# Exploring a minibinder against a DUF6908 domain-containing protein

Target, a DUF6908 domain-containing protein from Sphingobacteriaceae: MRTLNKESTEMFCLLIEKLNGKQHLKIENEPFMPLVIEKIGEAYDGEALLFSLCHYYKQNGDLMQDPEVCFVFIDGRTGDSSGYEHVQIIPYSFEQANLGIYQVSITFYCGVVEHCDEQMQNDHTVFAEGWLKNILAQGFIQA

Starting binder, 65 residues: RRERRENELIYYFPLAGKTYRVVFSLEGGEWRMKSADESFPPEFADFVTSLARRILRREEAERRR

The predicted pose of the binder on its target:
């Protein structure tokens, strides 16, 4: 399993801070598509949290993912929000509705990992690193 | 050094219907995987280490409250 690099980990943690303990946050940042972050579950009795990060567009009144990536979030920090070396983030799914793509590289059963496709999971991490860099450059942390 | 005998952690890692016994030791202020069951899939070593480190740091923080 490949984790996010240092820069991407810090950016994702800043998005989680904007979420501020809520289940859902939509970040508007014109002219870009809105960005949604959502807590979607837990694994290993809550030691790992599951989040989705998604850009949406509208098609015929329906919200369409472009893209959506889901992440395993393991936060070993003990009160110092700047201790990012203690955070591990593992991208595990990719969806892009306009291309008909839906990929899951880590599957869960009864709150534990069932399977990991290592090559696909590595590809998900590579994509997420580039996407998070763009999200920062577009000003979503400040929006 | 005597304290290092108390610096071992055994974690029972559930994966795909099996439970793997994994041993961690504290080396230089950092928990590292020392050993695991022979059949343990090595591609999960970093993931299980991350879980173990989080659990230990959470428990330490709870003791300080």
């Amino acid at each position: 399993m490949r984790t996010l690099n240092k820069e991407s980990t810090e950016m994702f943690c800043l998005l989680i801070e904007k979420l501020n303990g809520k289940q859902h946050l939509k970040i508007e940042n014109e002219p870009f598509m809105p960005l949604v972050i959502e807590k979607i579950g837990e694994a290993y009795d809550g030691e790992a949290l599951l989040f989705s990060l998604c850009h949406y567009y509208k098609q015929n009144g329906d919200l369409m993912q472009d893209p959506e990536v889901c992440f395993v979030f393991i936060d070993g920090r003990t009160g110092d929000s700047s201790g990012y070396e203690h955070v591990q983030i593992i991208p595990y799914s990719f969806e892009q509705a306009n291309l008909g793509i839906y990929q899951v590289s880590i599957t869960f059963y009864c709150g534990v990992v069932e399977h990991c496709d290592e090559q696909m999971q590595n590809d998900h991490t590579v994509f997420a690193e580039g996407w998070l860099k763009n999200i920062l450059a577009q000003g979503f942390i400040q929006a | 050094r005597r304290e290092r005998r108390e610096n071992e952690l055994i974690y029972y890692f559930p994966l795909a219907g099996k439970t793997y016994r994994v041993v961690f030791s504290l080396e230089g202020g950092e928990w590292r995987m020392k050993s695991a069951d022979e059949s343990f899939p090595p591609e999960f070593a970093d993931f299980v280490t991350s879980l173990a480190r989080r659990i230990l740091r959470r428990e330490e923080a709870e003791r300080r409250r």

The site spans target strand residues, including I74, Q88, I90 and V113, and loop residues such as M1, Y44, E47 and G76. The binder meets it with its helix and with residues 13–16, which run from its second strand into a loop. All structures and binding effects here come from computed models of the complex, with nothing measured.

## F to I at position 13, P to K at position 14

Problem: What happens when two neighbors on the binder's strand change?

Solution: The mutant is predicted to be strongly deleterious. Both original residues rest against target Y44, and P14 also touches target V112. The mutant has no reliable placement, so neither replacement can be singled out.

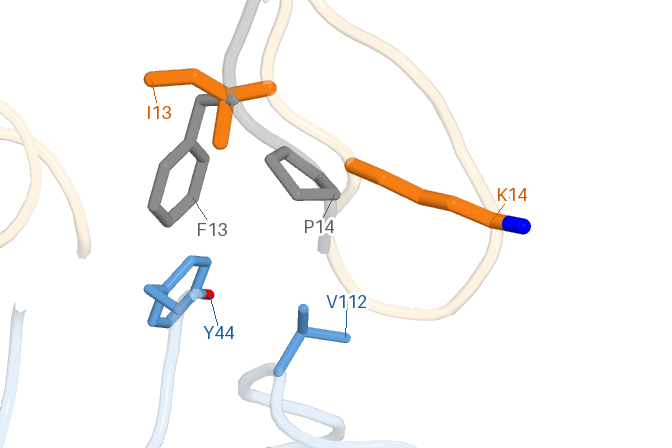
Replacements at 13 and 14 laid onto the earlier pose near target Y44 and V112, with old side chains gray, new ones orange and the target blue. These views use one predicted model apiece and draw its polar contacts as dashes; some don't hold up in repeat predictions, and the text doesn't count them.

## P to N at position 14, L to M at position 15

Problem: How do a polar amide and a flexible methionine fare here?

Solution: They come out far behind in the prediction, with no dependable pose. Binder P14's backbone hydrogen-bonds to target Y44, while L15 lies against target V113. Losing proline's rigidity may unsettle this edge, though methionine could contribute too.

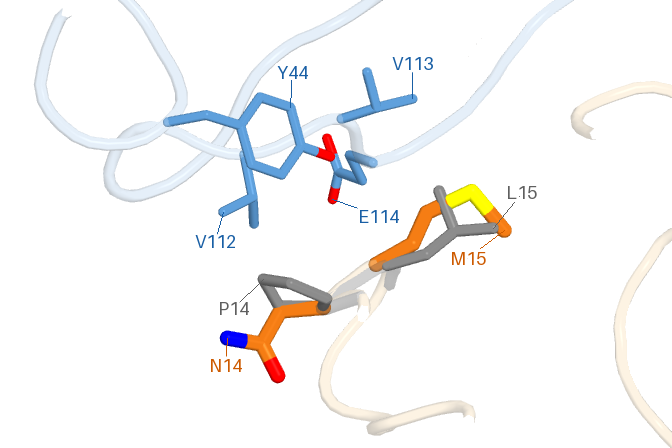
Replacements at 14 and 15 near target Y44, V112 and V113.

## P to H at position 14, L to A at position 15

Problem: What about histidine beside a smaller neighbor?

Solution: This pair is predicted to be deleterious. Binder H14 keeps the backbone hydrogen bond to target Y44 but loses proline's packing, and A15 only grazes target Y44 and V113. The hydrogen bond apparently cannot make up for thinner nonpolar contact.

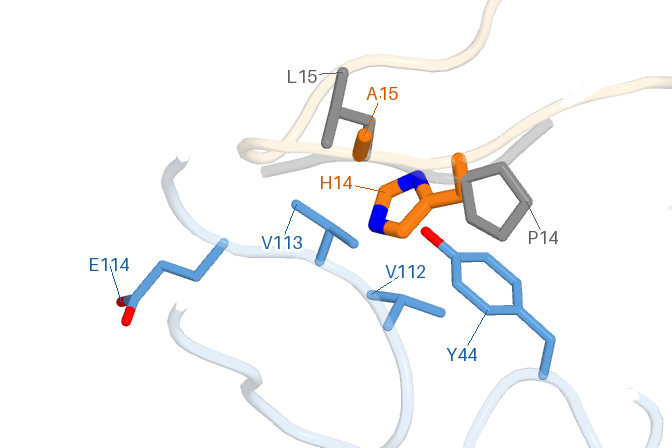
Histidine 14 and alanine 15 near target Y44, V112 and V113.

## F to Y at position 13, A to R at position 16

Problem: What do an added hydroxyl and a long cation do?

Solution: The mutant falls far behind in the prediction and has no convincing pose. Originally, binder F13 touches target Y44, and A16 touches target E114 while pairing backbones with V113. Arginine might disturb that pairing, but its effect cannot be separated from tyrosine's.

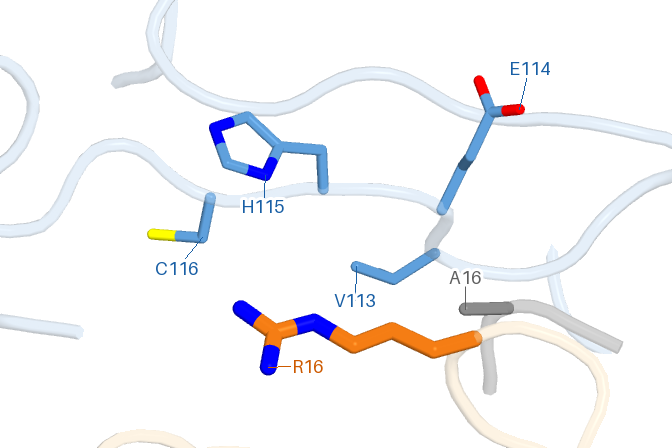
A to R at position 16 near target V113 and E114.

## R to E at position 57

Problem: How does reversing this helix charge play out?

Solution: The replacement is predicted to be deleterious. Binder R57 hydrogen-bonds to the backbone of target G76 and leans on H86, whereas E57 only rests against target T78. Binder R53 gains a hydrogen bond to target H86, but R54 loses two to the target backbone. Arginine's reach and donor groups probably suit this loop better.

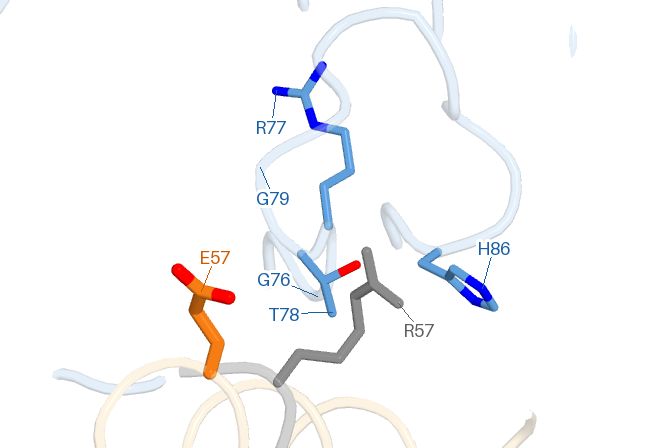
R to E at position 57 near target G76, T78 and H86.

## G to N at position 28

Problem: What follows from giving a binder loop glycine a side chain?

Solution: The mutant comes out ahead in the prediction and becomes the best design so far, carrying N28 forward. Neither residue steadily touches the target, so the contacts do not explain the gain.

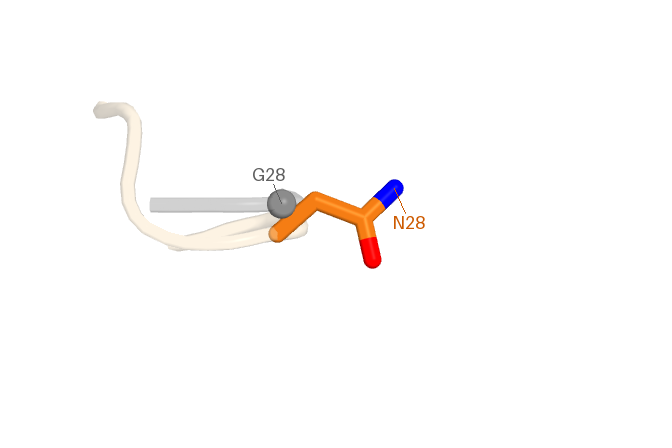
G to N at position 28, with no target residue close enough to draw.

## R to E at position 58

Problem: What does a charge reversal do at this position?

Solution: It is predicted to be strongly deleterious. Binder R58 forms a salt bridge with target E47, and the mutant has no trustworthy pose. Exchanging attraction for repulsion between two carboxylates is the likely cause.

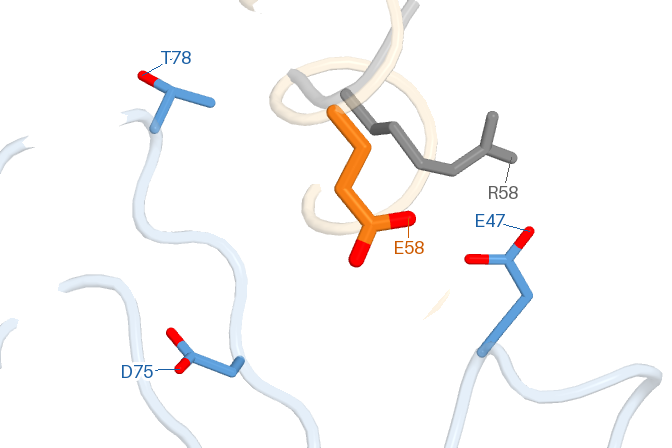
R to E at position 58, laid onto the earlier pose near target E47, D75 and T78.

## I to V at position 55, R to H at position 57

Problem: How do two shorter helix side chains fare?

Solution: The prediction puts them far behind. Binder V55 still touches target E47. Binder H57 hydrogen-bonds to the backbone of target G76 and touches T78, but gives up arginine's contacts with H86. Binder F44 and A61 also lose packing. As with glutamate, shorter reach at 57 may matter, although valine's share is unknown.

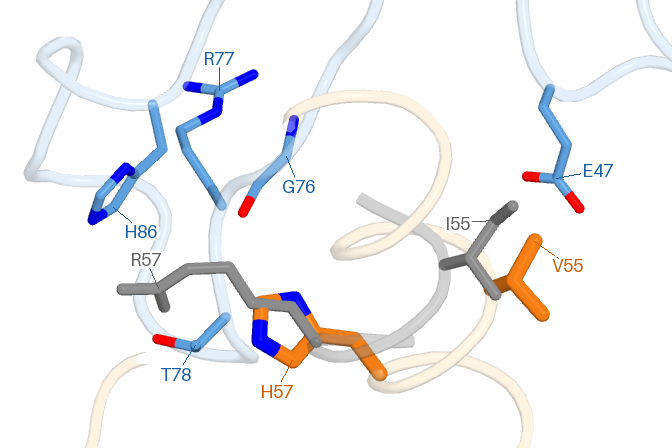
Replacements at 55 and 57 near target E47, G76, T78 and H86.

## L to V at position 15, E to D at position 43

Problem: What comes of trimming one carbon from each residue?

Solution: The mutant is predicted to be deleterious. Binder V15 still meets target V113. Binder D43 gains a backbone hydrogen bond with target M1, but stops packing against target E118 while remaining near its negative charge. It may keep the repulsion without the compensating contact.

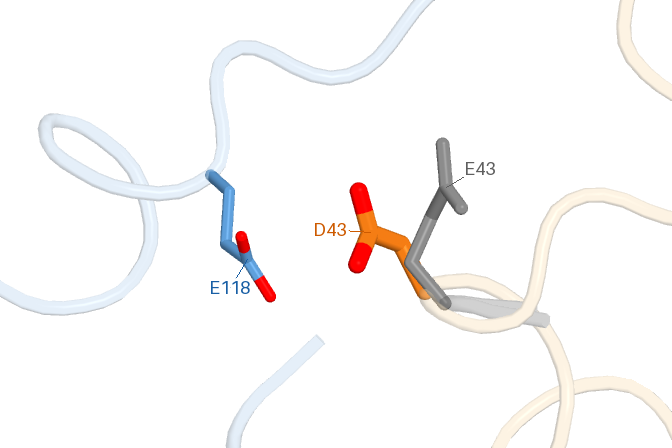
E to D at position 43 near target E118.

## F to S at position 44, S to E at position 50

Problem: What if a ring becomes serine and a serine becomes acidic?

Solution: This mutant comes out far behind in the prediction. Binder F44 covers target M1, V113 and C116, while S44 merely brushes M1. Binder E50 hydrogen-bonds to target H86 instead of Q88 and leaves I74. Binder F47 also loses target Y44 and V113, suggesting that the hydrophobic center loosens.

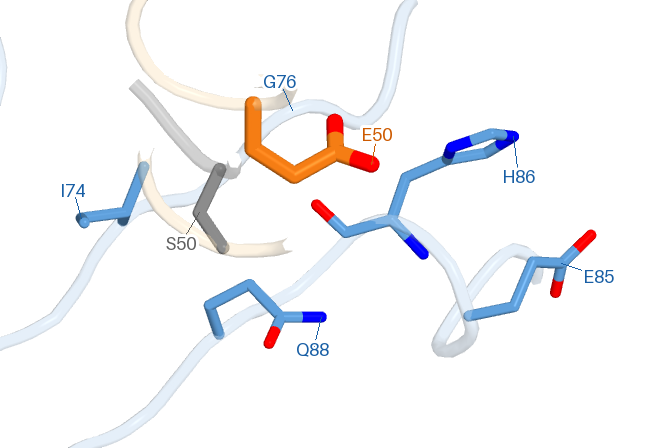
S to E at position 50 near target I74, H86 and Q88.

## S to T at position 25, L to V at position 56

Problem: How do two beta-branched residues affect the design?

Solution: Together they are predicted to be beneficial, and both join the best design so far. Neither the binder's strand position 25 nor its helix position 56 has lasting target contact, before or after. An effect on the binder's own fold is possible, but the contacts offer no explanation.

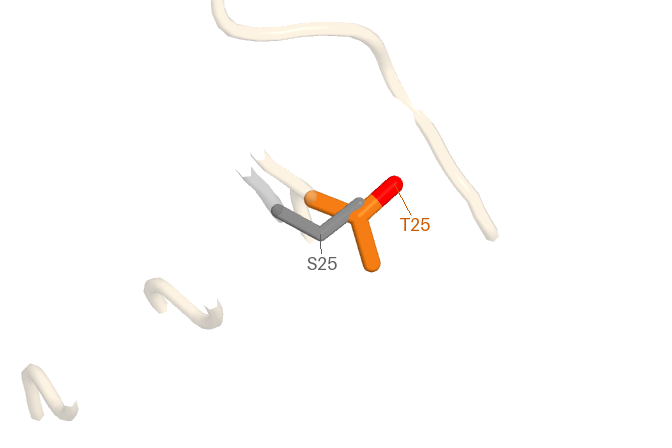
S to T at position 25, with no target residue close enough to draw.

## F to I at position 47, S to Q at position 50

Problem: What do an aliphatic residue and a longer amide do mid-helix?

Solution: They come out behind in the prediction. Binder F47 spans target M1, Y44, I74, I90 and V113, but I47 reaches only M1 and I90. Binder Q50 keeps the hydrogen bond to target Q88 yet loses I74. Reduced hydrophobic coverage plausibly explains the decline.

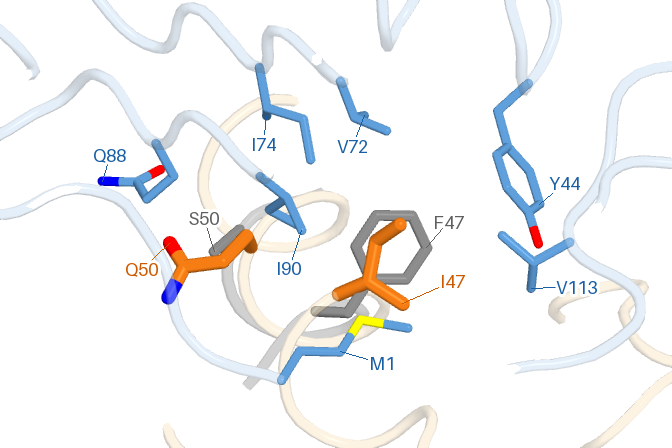
Replacements at 47 and 50 near target Y44, I74, Q88, I90 and V113.

## P to L at position 14

Problem: What does leucine do in proline's place?

Solution: The replacement is predicted to be strongly deleterious. Binder P14 fits against target Y44 and V112, while the mutant finds no reliable pose. Leucine is also nonpolar, so proline's shape and backbone constraint probably matter, consistent with the other mutants at 14.

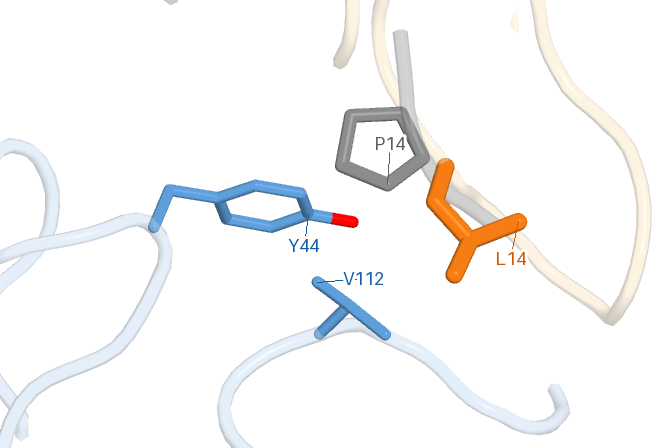
P to L at position 14 near target Y44 and V112.

## F to V at position 13, F to W at position 47

Problem: What happens when one phenylalanine shrinks and another grows?

Solution: The mutant lands far behind in the prediction. Binder V13 scarcely reaches target Y44. Binder W47 keeps most of phenylalanine's partners but trades target I74 for V72, and binder A16 loses target E114. Either replacement could spoil the fit.

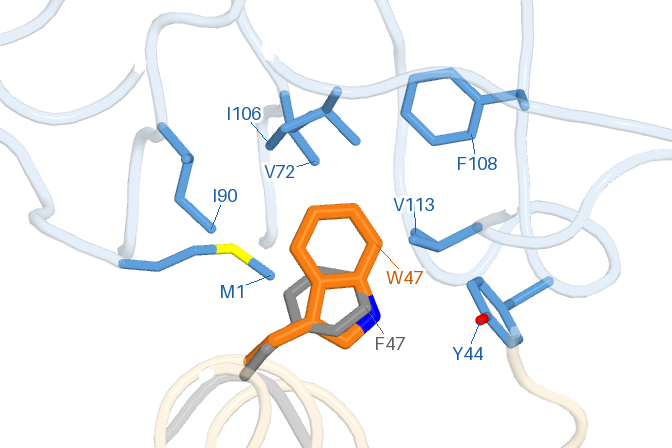
F to W at position 47 near target Y44, V72, I90 and V113.

## R to Y at position 2, D to E at position 46

Problem: How do an aromatic on the first strand and a longer helix acid fare?

Solution: The pair is predicted to be beneficial, and both enter the best design so far. Binder position 2 still has no steady target contact, and E46 just grazes target M1. Binder R54 even loses its hydrogen bond to target E47's backbone and its packing on D75. These contacts leave the gain unexplained.

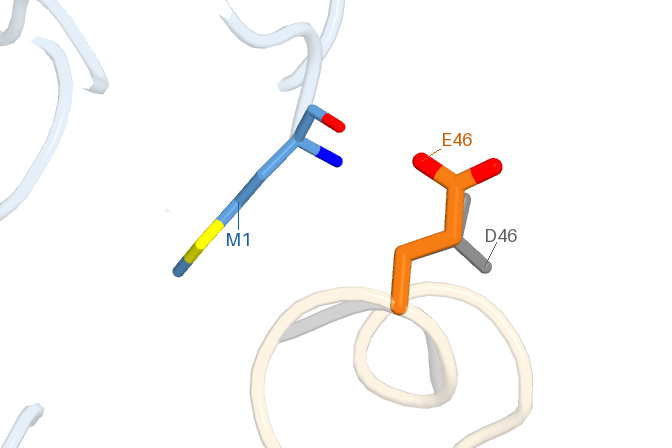
D to E at position 46 near target M1.

## Y to I at position 11, A to H at position 61

Problem: What follows from changing two peripheral residues?

Solution: They are predicted to be strongly deleterious. Binder I11 lacks tyrosine's faint contact with target Y44, while H61, like alanine, touches target T78. The pose shifts, separating binder F47 from target V113 and removing R57's packing against target G76. Either edge replacement may be displacing the binder.

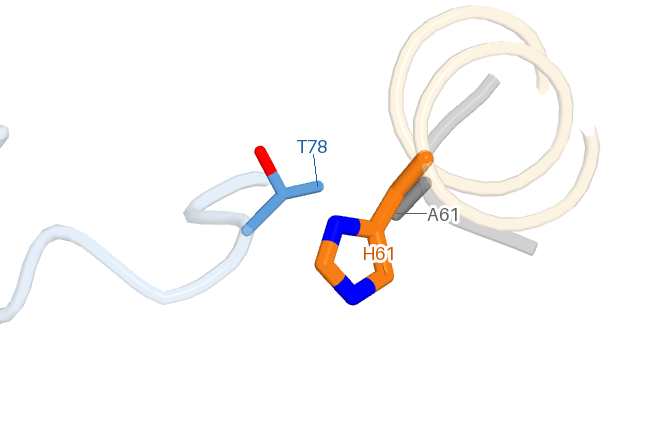
A to H at position 61 near target T78.

## The final design

The overall best combines R to Y at position 2, S to T at position 25, G to N at position 28, D to E at position 46 and L to V at position 56. It comes out far ahead of the start in the prediction, with a confidently modelled interface.

Final binder: RYERRENELIYYFPLAGKTYRVVFTLENGEWRMKSADESFPPEFAEFVTSLARRIVRREEAERRR

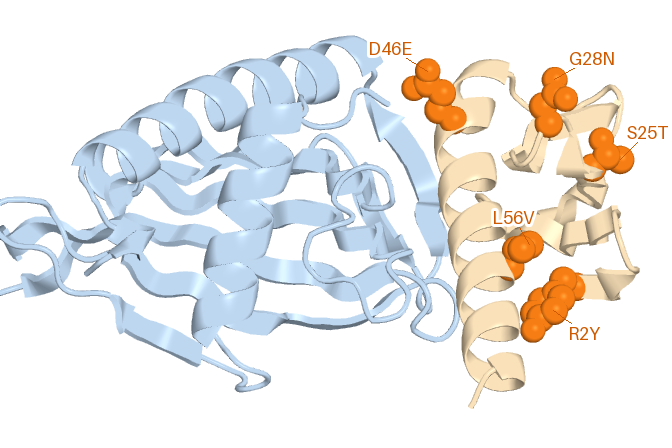
The final complex, with the target pale blue, the binder pale orange and side chains that differ from the start as orange spheres.

## What this target wants

The predictions favor keeping the binder's interface residues, since all gains arise at positions with little or no target contact. The clearest preferences, from single replacements, are rigid P14 against target Y44 and V112, long R57 reaching target G76 and H86, and positive R58 opposite target E47. Binder R54 also forms a salt bridge with that glutamate but is never varied.

Paired replacements suggest keeping phenylalanines at binder positions 13, 44 and 47 over the hydrophobic patch around target M1, Y44, I74, I90 and V113. They also favor leucine at 15 and small residues at 16 and 61, with small, polar S50 facing target Q88. The predictions argue against replacing P14, placing acids at 57 or 58, or shrinking the hydrophobic contacts.